Researcher: A phenylalanine sits on a strand of the target, at a site that also takes in helical leucines and charged side chains. The protein is an aldo/keto reductase domain oxidoreductase from Leptospira interrogans, and the binder is a nanobody.

The target sequence, possibly a single domain, is: MEDQLEYSLKRLGLETVDVFLLHNPEYFLMDREKHNVPKEKATEQYYERIKSSFRFLEQKRKEGKILYYGVSSNTFSENPEKYTSTSLIKILKIAKEVQSKLGLEESGFAVVQFPGNLLESGFLDPKFEGKI

The starting nanobody is: QVQLQESGGGLVQAGGSLRLSCVASGRDLSKYIVVWFRQAPGKERKFVAAIFRKRKAYAESVKGRFTISRDNAKNTVHLQMNSLKPEDTAVYYCHSYDFKDNDDYWGKGTQVTVSS

In silico complex, binder last:
């Protein structure tokens, strides 16, 4: 994850990325399914990894390397009984939990992208609306 | 304070239609994602449909049967449900999230019951 952020900054010639999207985290679940990991264990690991990623991204936000972050998932719209589904409700709870644990006045979590290019942005400043 | 209120639920025969509405106060729904979830007894809330600006998303189980839409003049989001099946029986919830406040808002839900 850190390597991807650093490569993105170098490629753009920037010190700061406006929004960093965690793309397709459910690929982790696809791998766990191929290895026959029980769904309950894989699901627990999945959301712990996302939580760790949000903590990492909040640290990079504190360092000024990103302004905001979000999650893009093709499985937000899947039935929760499916192994590879991603729960929007749990993602939102994780963002609140990370904000609270780190004592942040404002969370850096600001974007959710669904299949079909449905994008919700919660920009704190109207001039950034639509930038994603 | 943001408040969401669902309406339009009820009892309907399989193959029938219902139109759900979600009306908001304290928030302009045209500027935020609005998501319909549903919850059958003993189950987790399941994603049904979402709308943001001109973009829409649907759960595979309802695609082609349900249509989400927004009436900005009335600050209302609708869920048109056609060709209803018994497995569509659930409480339907309207949801909106505010990234600025890091808060989410839920309506109280509206019951949909589809008899065979």
């Amino acid at each position: 994850m850190e390597d991807q952020l650093e490569y993105s900054l170098k490629r753009l010639g920037l010190e700061t990325v406006d929004v960093f999207l965690l793309h397709n985290p459910e690929y982790f679940l696809m791998d766990r399914e191929k290895h026959n990991v029980p769904k309950e264990k894989a699901t627990e690991q999945y959301y712990e990894r996302i939580k760790s990623s949000f903590r990492f991204l909040e640290q990079k936000r504190k360092e000024g390397k990103i302004l905001y972050y979000g999650v893009s998932s093709n499985t937000f719209s899947e039935n929760p009984e499916k192994y590879t589904s991603t729960s929007l409700i749990k993602i939102l709870k994780i963002a609140k939990e990370v904000q609270s644990k780190l004592g942040l006045e404002e969370s850096g979590f600001a974007v959710v992208q669904f299949p079909g290019n449905l994008l919700e942005s919660g920009f704190l400043d109207p001039k950034f609306e639509g930038k994603i | 304070q943001v408040q969401l209120q669902e309406s339009g639920g009820g009892l309907v025969q399989a193959g029938g239609s219902l139109r759900l509405s979600c009306v908001a106060s304290g928030r302009d729904l045209s500027k935020y994602i609005v998501v319909w979830f549903r919850q059958a007894p003993g189950k987790e809330r399941k994603f049904v449909a979402a709308i943001f600006r001109k973009r829409k998303a649907y759960a595979e189980s309802v695609k082609g049967r349900f249509t989400i839409s927004r009436d900005n003049a009335k600050n209302t989001v609708h869920l048109q449900m056609n060709s209803l099946k018994p497995e569509d029986t659930a409480v339907y919830y309207c949801h909106s999230y505010d990234f600025k406040d890091n808060d989410d808002y839920w309506g109280k839900g509206t019951q949909v019951t589809v008899s065979s």

How do they meet?

Modeller: All structures and binding effects here are computed, not measured. The nanobody's CDR1 and CDR2 loops lie against the target's Phe114, Leu118 and Glu120. CDR3 reaches the target's helix around Lys96 and its loop at Phe109, while framework residues cover target Ile89. Numbering runs sequentially along each chain, with no antibody scheme.

Researcher: Each step mutates the incumbent, the best nanobody so far. How does methionine in place of Ile33 change engagement with the target?

Modeller: It greatly strengthens predicted engagement and is carried forward. This CDR1 residue keeps its contacts with target Phe114 and Glu120, including a backbone hydrogen bond to the latter, and trades target Leu118 for Val112. The longer, unbranched side chain may fit this hydrophobic strand more readily.

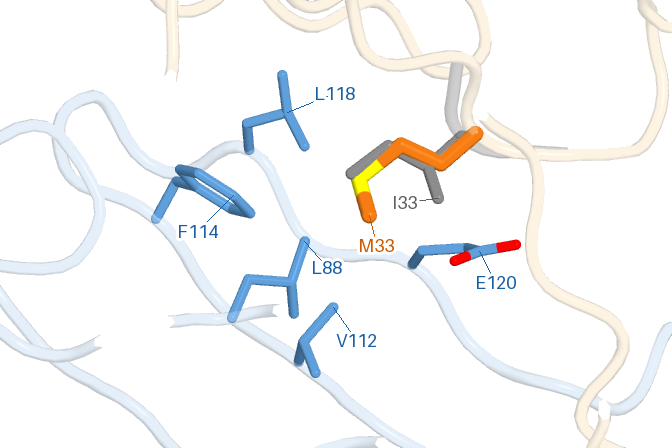
Methionine in place of Ile33 near target Val112, Phe114 and Glu120, with the old side chain gray, the new one orange and target residues blue. Here and below, any dashes link polar atoms that lie close in one sampled model; the text counts only contacts that most of the models share.

Researcher: With methionine in place of Ala57, does the nanobody bind less or more avidly?

Modeller: Far less avidly, by prediction, so alanine stays. Ala57 in CDR2 rests against target Phe114 and Leu118, and the variant cannot be placed reliably. There is probably little room for a long side chain.

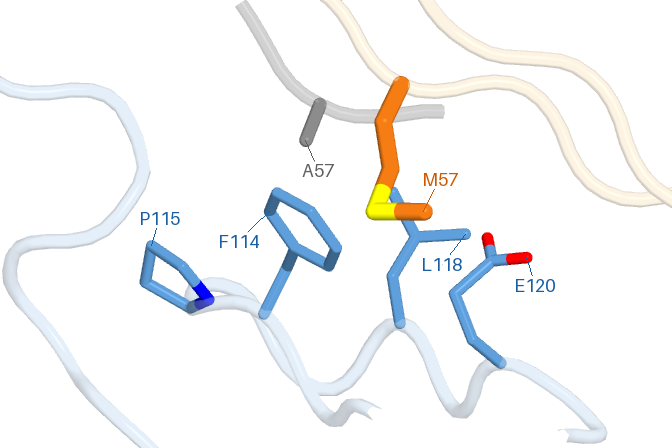
Methionine in place of Ala57, near target Phe114 and Leu118.

Researcher: Does it attach better with valine in place of Met33 and leucine in place of Asn102?

Modeller: No, it is expected to attach far less well, and both are dropped. Met33 lies on the target strand, while Asn102 in CDR3 hydrogen-bonds to target Gln99 and the backbone of Ala95. No dependable complex emerges, and this pair alone cannot show which mutation is responsible.

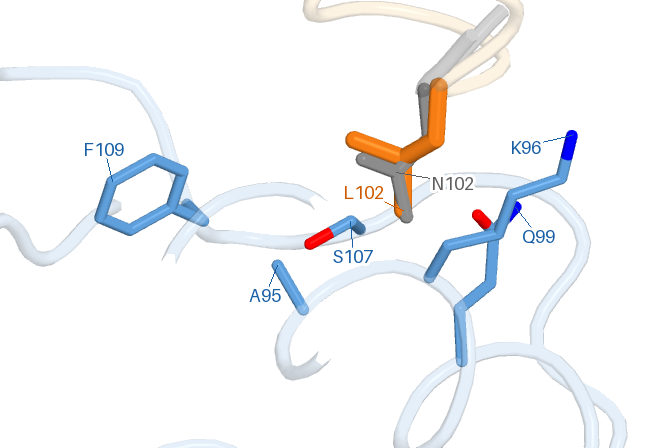
Leucine in place of Asn102, near target Ala95, Lys96 and Gln99.

Researcher: How do glutamate in place of Asp101 and arginine in place of Asn102 affect engagement?

Modeller: They weaken modelled engagement, so the incumbent stands. Position 101 loses its faint touch on target Gln99. Arginine leaves target Ala95 but hydrogen-bonds to target Gln99, Ser107 and the backbone of Phe109. Those added bonds do not explain the decline.

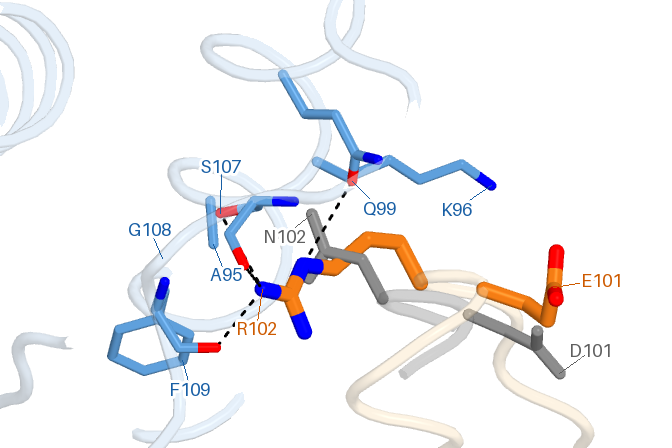
Arginine in place of Asn102 and glutamate in place of Asp101, near target Gln99, Ser107 and Phe109.

Researcher: Is binding less or more avid with leucine in place of Tyr97 and histidine in place of Asn102?

Modeller: Far less avid, as computed, and neither is kept. Tyr97 in CDR3 spans target Leu92 and Phe109, whereas leucine reaches only Leu92. Histidine keeps the hydrogen bond to target Gln99 but loses Ala95, and the nanobody shifts. Either mutation could contribute.

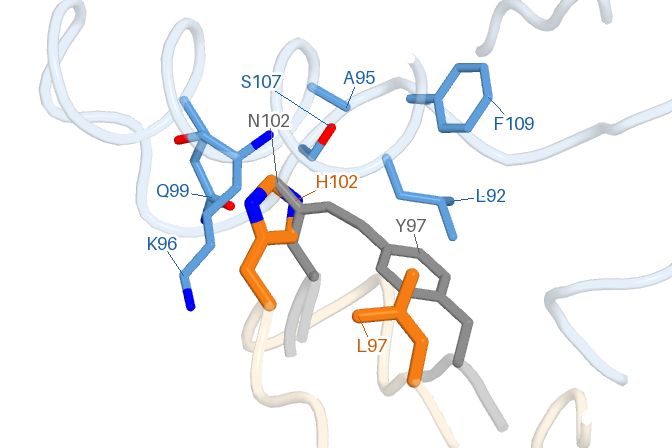
Histidine in place of Asn102 and leucine in place of Tyr97, near target Leu92, Gln99 and Phe109.

Researcher: Does methionine in place of both Tyr32 and Asp101 improve attachment?

Modeller: No, predicted attachment is about as before, and the incumbent stays. Tyr32 in CDR1 only grazes target Glu120, and its replacement finds no lasting partner. Either residue at 101 merely brushes target Gln99. Such marginal contacts may explain the tolerance, although the binder does move.

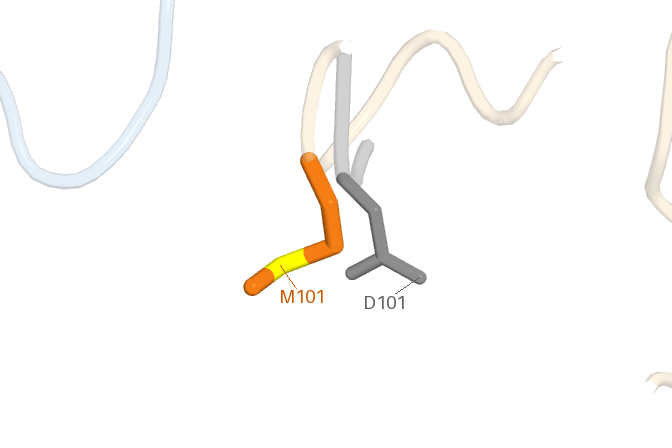
Methionine in place of Asp101, with no target residue close enough to draw.

Researcher: What does proline in place of Asp101 do to engagement?

Modeller: It weakens computed engagement and is discarded. Proline gains contact with target Gln99 and Glu105, but the nanobody repositions, and its Asn102 loses its hold on target Ala95 and Lys96. Proline's constrained backbone may bend CDR3 unfavorably.

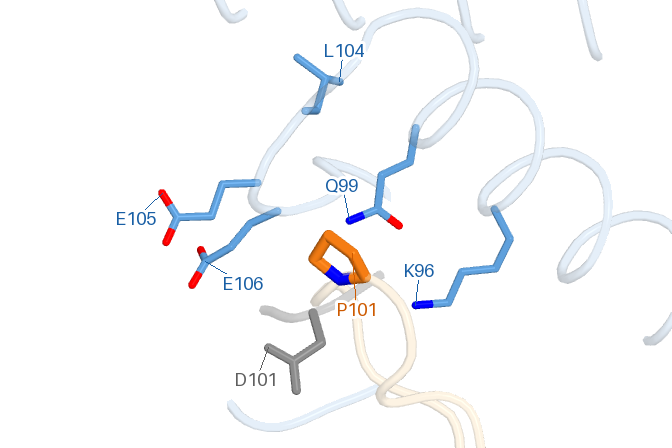
Proline in place of Asp101, near target Gln99 and Glu105, with the old binder laid onto the new pose.

Researcher: Does alanine in place of Tyr97 make binding less or more avid?

Modeller: Less avid, by prediction, so tyrosine remains. Alanine loses the contacts with target Leu92 and Phe109, presumably because a methyl group cannot cross the gap that the ring fills. Elsewhere, binder Arg53 loses its salt bridge to target Glu129.

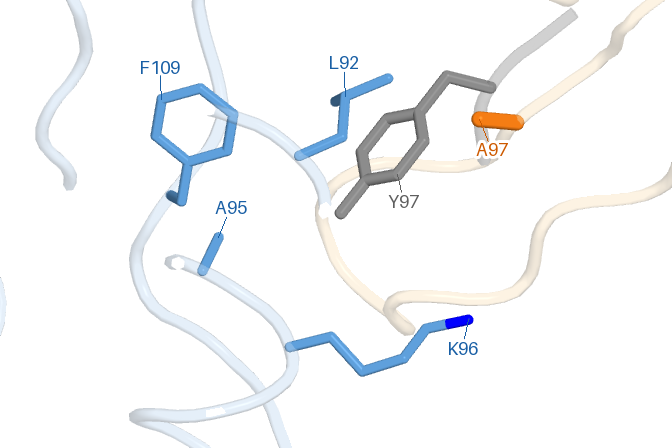
Alanine in place of Tyr97, near target Leu92 and Phe109.

Researcher: With threonine in place of Phe99 and leucine in place of Asn102, does it attach better?

Modeller: No, modelled attachment is far poorer, and the pair is dropped. The binder's Phe99 lies across target Phe109 to Val112 and Glu120 to Gly122. A small polar residue might leave that surface uncovered, but the variant has no trustworthy arrangement to inspect, and Asn102 changes too.

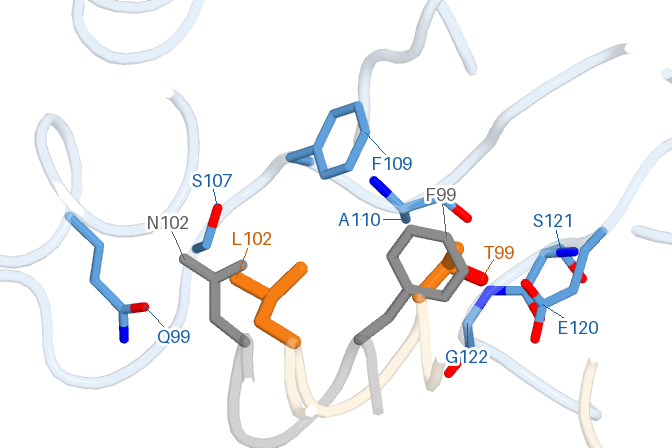
Threonine in place of Phe99 and leucine in place of Asn102, laid onto the earlier pose near target Gln99, Phe109 and Ala110.

Researcher: How does leucine in place of Asn102 alone change engagement?

Modeller: It strengthens predicted engagement and joins Met33 in the incumbent. Leucine gives up asparagine's hydrogen bonds but nestles against target Ala95, Lys96, Gln99 and now Ser107, while binder Asp101 gains a backbone hydrogen bond to target Lys96. The nonpolar parts of those helical side chains seem to suit leucine. This suggests that Val33 and Thr99 drive the losses in their pairings with it.

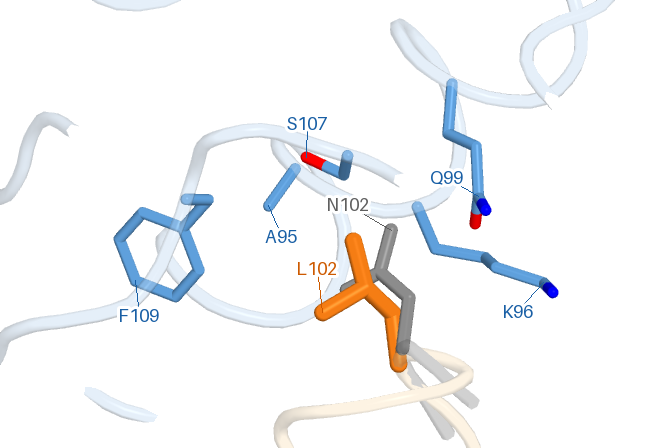
Leucine in place of Asn102, near target Ala95, Lys96, Gln99 and Ser107.

Researcher: With glycine in place of Phe99, does it bind less or more avidly?

Modeller: Less avidly, as modelled, so phenylalanine stays. The ring's contacts with target Phe109 and Ala110 vanish, and the binder shifts. Glycine forms a hydrogen bond between its backbone and that of target Ser107, apparently too little compensation.

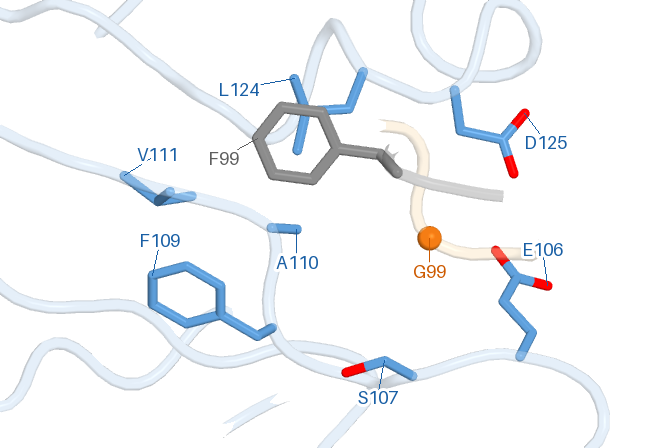
Glycine in place of Phe99, near target Ser107, Phe109 and Ala110.

Researcher: Does glutamate in place of Tyr97 improve attachment?

Modeller: No, expected attachment is far weaker, and the mutation is rejected. No convincing bound position emerges. The likely difficulty is burying a negative charge where tyrosine meets the target's hydrophobic Leu92 and Phe109.

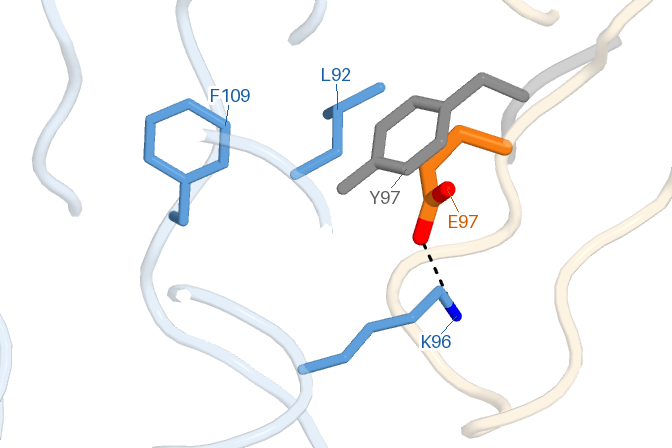
Glutamate in place of Tyr97, near target Leu92, Lys96 and Phe109.

Researcher: How do glycine in place of Ala59 and threonine in place of Asp101 alter engagement?

Modeller: They strengthen computed engagement, and both enter the incumbent. Position 59 in CDR2 still only skims target Ser77, and position 101 keeps its backbone hydrogen bond to target Lys96. The contacts do not explain the gain, and neither mutation can be credited alone.

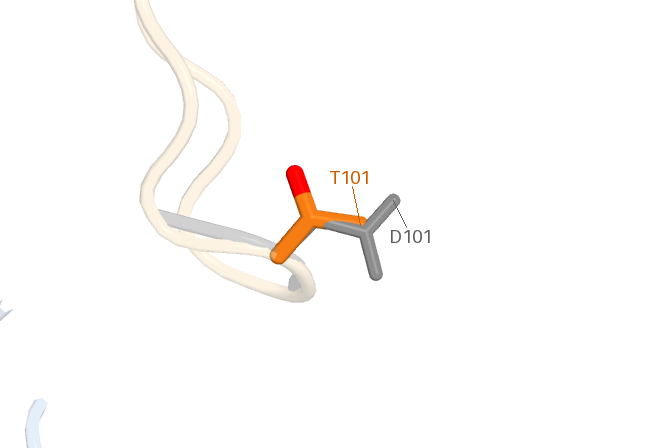
Threonine in place of Asp101, with no target residue near enough to draw.

Researcher: Is binding less or more avid with glycine in place of Arg55 and methionine in place of Tyr97?

Modeller: Far less avid, by prediction, so the incumbent holds. In CDR2, light contact with target Leu118, Leu119 and Glu120 dwindles to Leu118 alone. Methionine, like leucine at 97, keeps target Leu92 but misses Phe109. That fits a need for the ring, though the glycine may also matter.

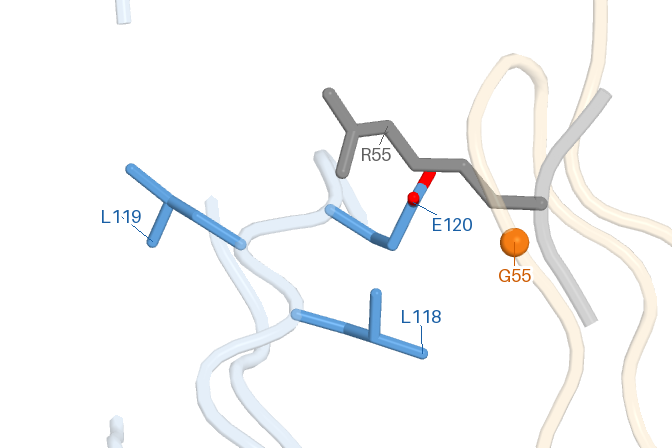
Glycine in place of Arg55, near target Leu118, Leu119 and Glu120.

Researcher: Does it attach better with tyrosine in place of Arg53 and serine in place of Phe99?

Modeller: No, it is modelled to attach far less well, and neither is retained. Position 53 in CDR2 swaps a glancing contact with target Leu124 for one with Glu129. Serine loses the ring's contacts with target Phe109, Ala110 and Ser121, and binder Tyr97 also parts from Phe109. A loosened CDR3 is plausible, but the two effects are not separated.

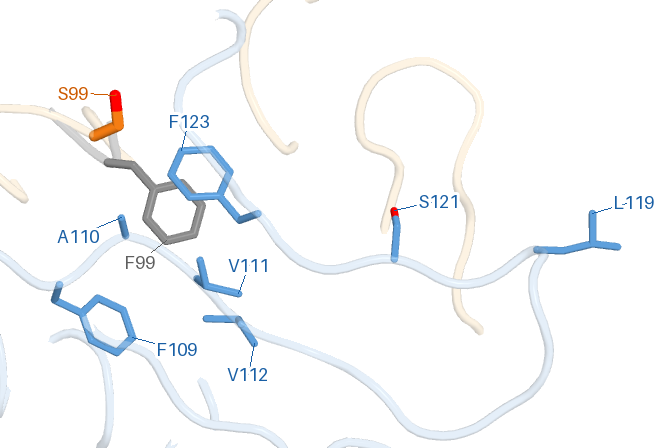
Serine in place of Phe99, near target Phe109, Ala110 and Ser121.

Researcher: What happens to engagement with valine in place of Arg53?

Modeller: Predicted engagement is essentially unchanged, so arginine stays. It scarcely reaches target Leu124, and valine makes no consistent contact, suggesting that this position contributes little in the incumbent.

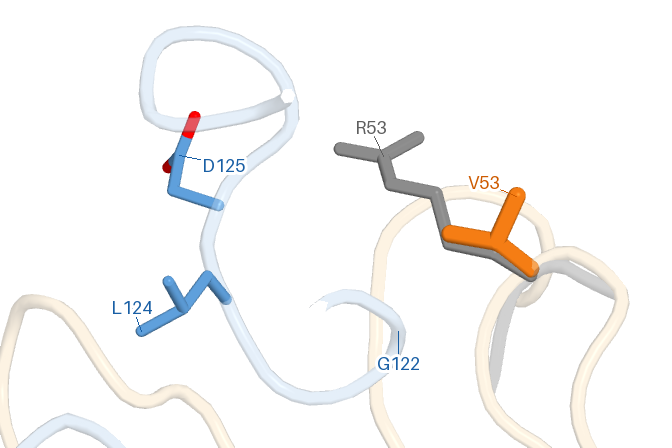
Valine in place of Arg53, near target Gly122, Leu124 and Asp125.

Researcher: With valine in place of Phe99, is binding less or more avid?

Modeller: Less avid, as computed, and phenylalanine is kept. Valine touches target Ala110 and Phe123 but loses Phe109 and Ser121. The nanobody moves, breaking the salt bridge from its Lys43 to target Glu81. Hydrophobicity without the ring's reach appears insufficient.

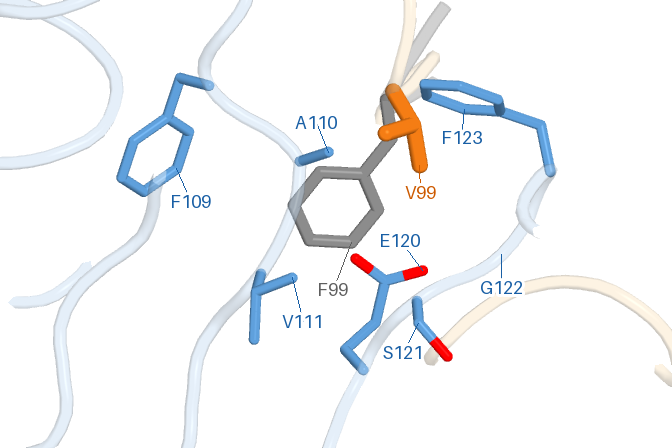
Valine in place of Phe99, near target Phe109, Ala110 and Phe123.

Researcher: Which design is best overall?

Modeller: The one carrying Met33, Gly59, Thr101 and Leu102. It is predicted to bind far better than the start, with a confidently modelled interface.

Its sequence is: QVQLQESGGGLVQAGGSLRLSCVASGRDLSKYMVVWFRQAPGKERKFVAAIFRKRKAYGESVKGRFTISRDNAKNTVHLQMNSLKPEDTAVYYCHSYDFKTLDDYWGKGTQVTVSS

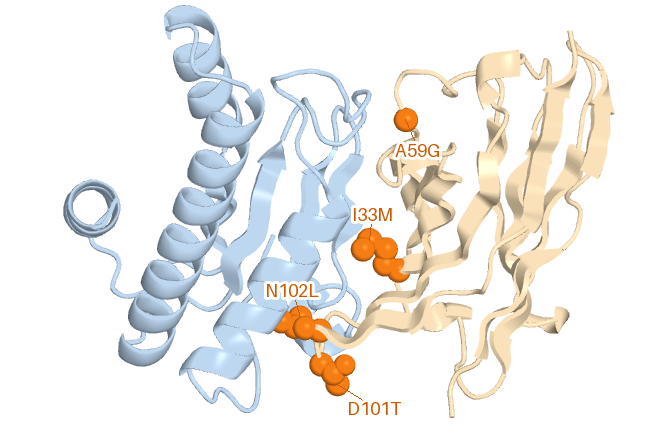
The whole final complex, with the target pale blue, the binder pale orange and side chains that differ from the start as orange spheres.

Researcher: What does this target want from a binder?

Modeller: The predictions favor a CDR3 with two aromatic rings, Tyr97 across target Leu92 and Phe109, and Phe99 over target Phe109, Ala110 and Ser121. Beside them, they prefer leucine to asparagine at 102, against the target helix. Methionine is favored at 33, although in the final complex it meets target Leu119, so its exact partners are uncertain. Gly59 and Thr101 are supported only as a pair.

The framework, never varied here, supplies further modelled contacts: Phe37, Arg45 and Trp106 surround target Ile89, Phe47 meets target Leu88 and Phe114, and Lys43 pairs with target Glu81.

The predictions favor keeping alanine at 57, against target Phe114. They argue against bulk there, proline at 101, and smaller nonaromatic residues at 97 or 99, especially a negative charge at 97.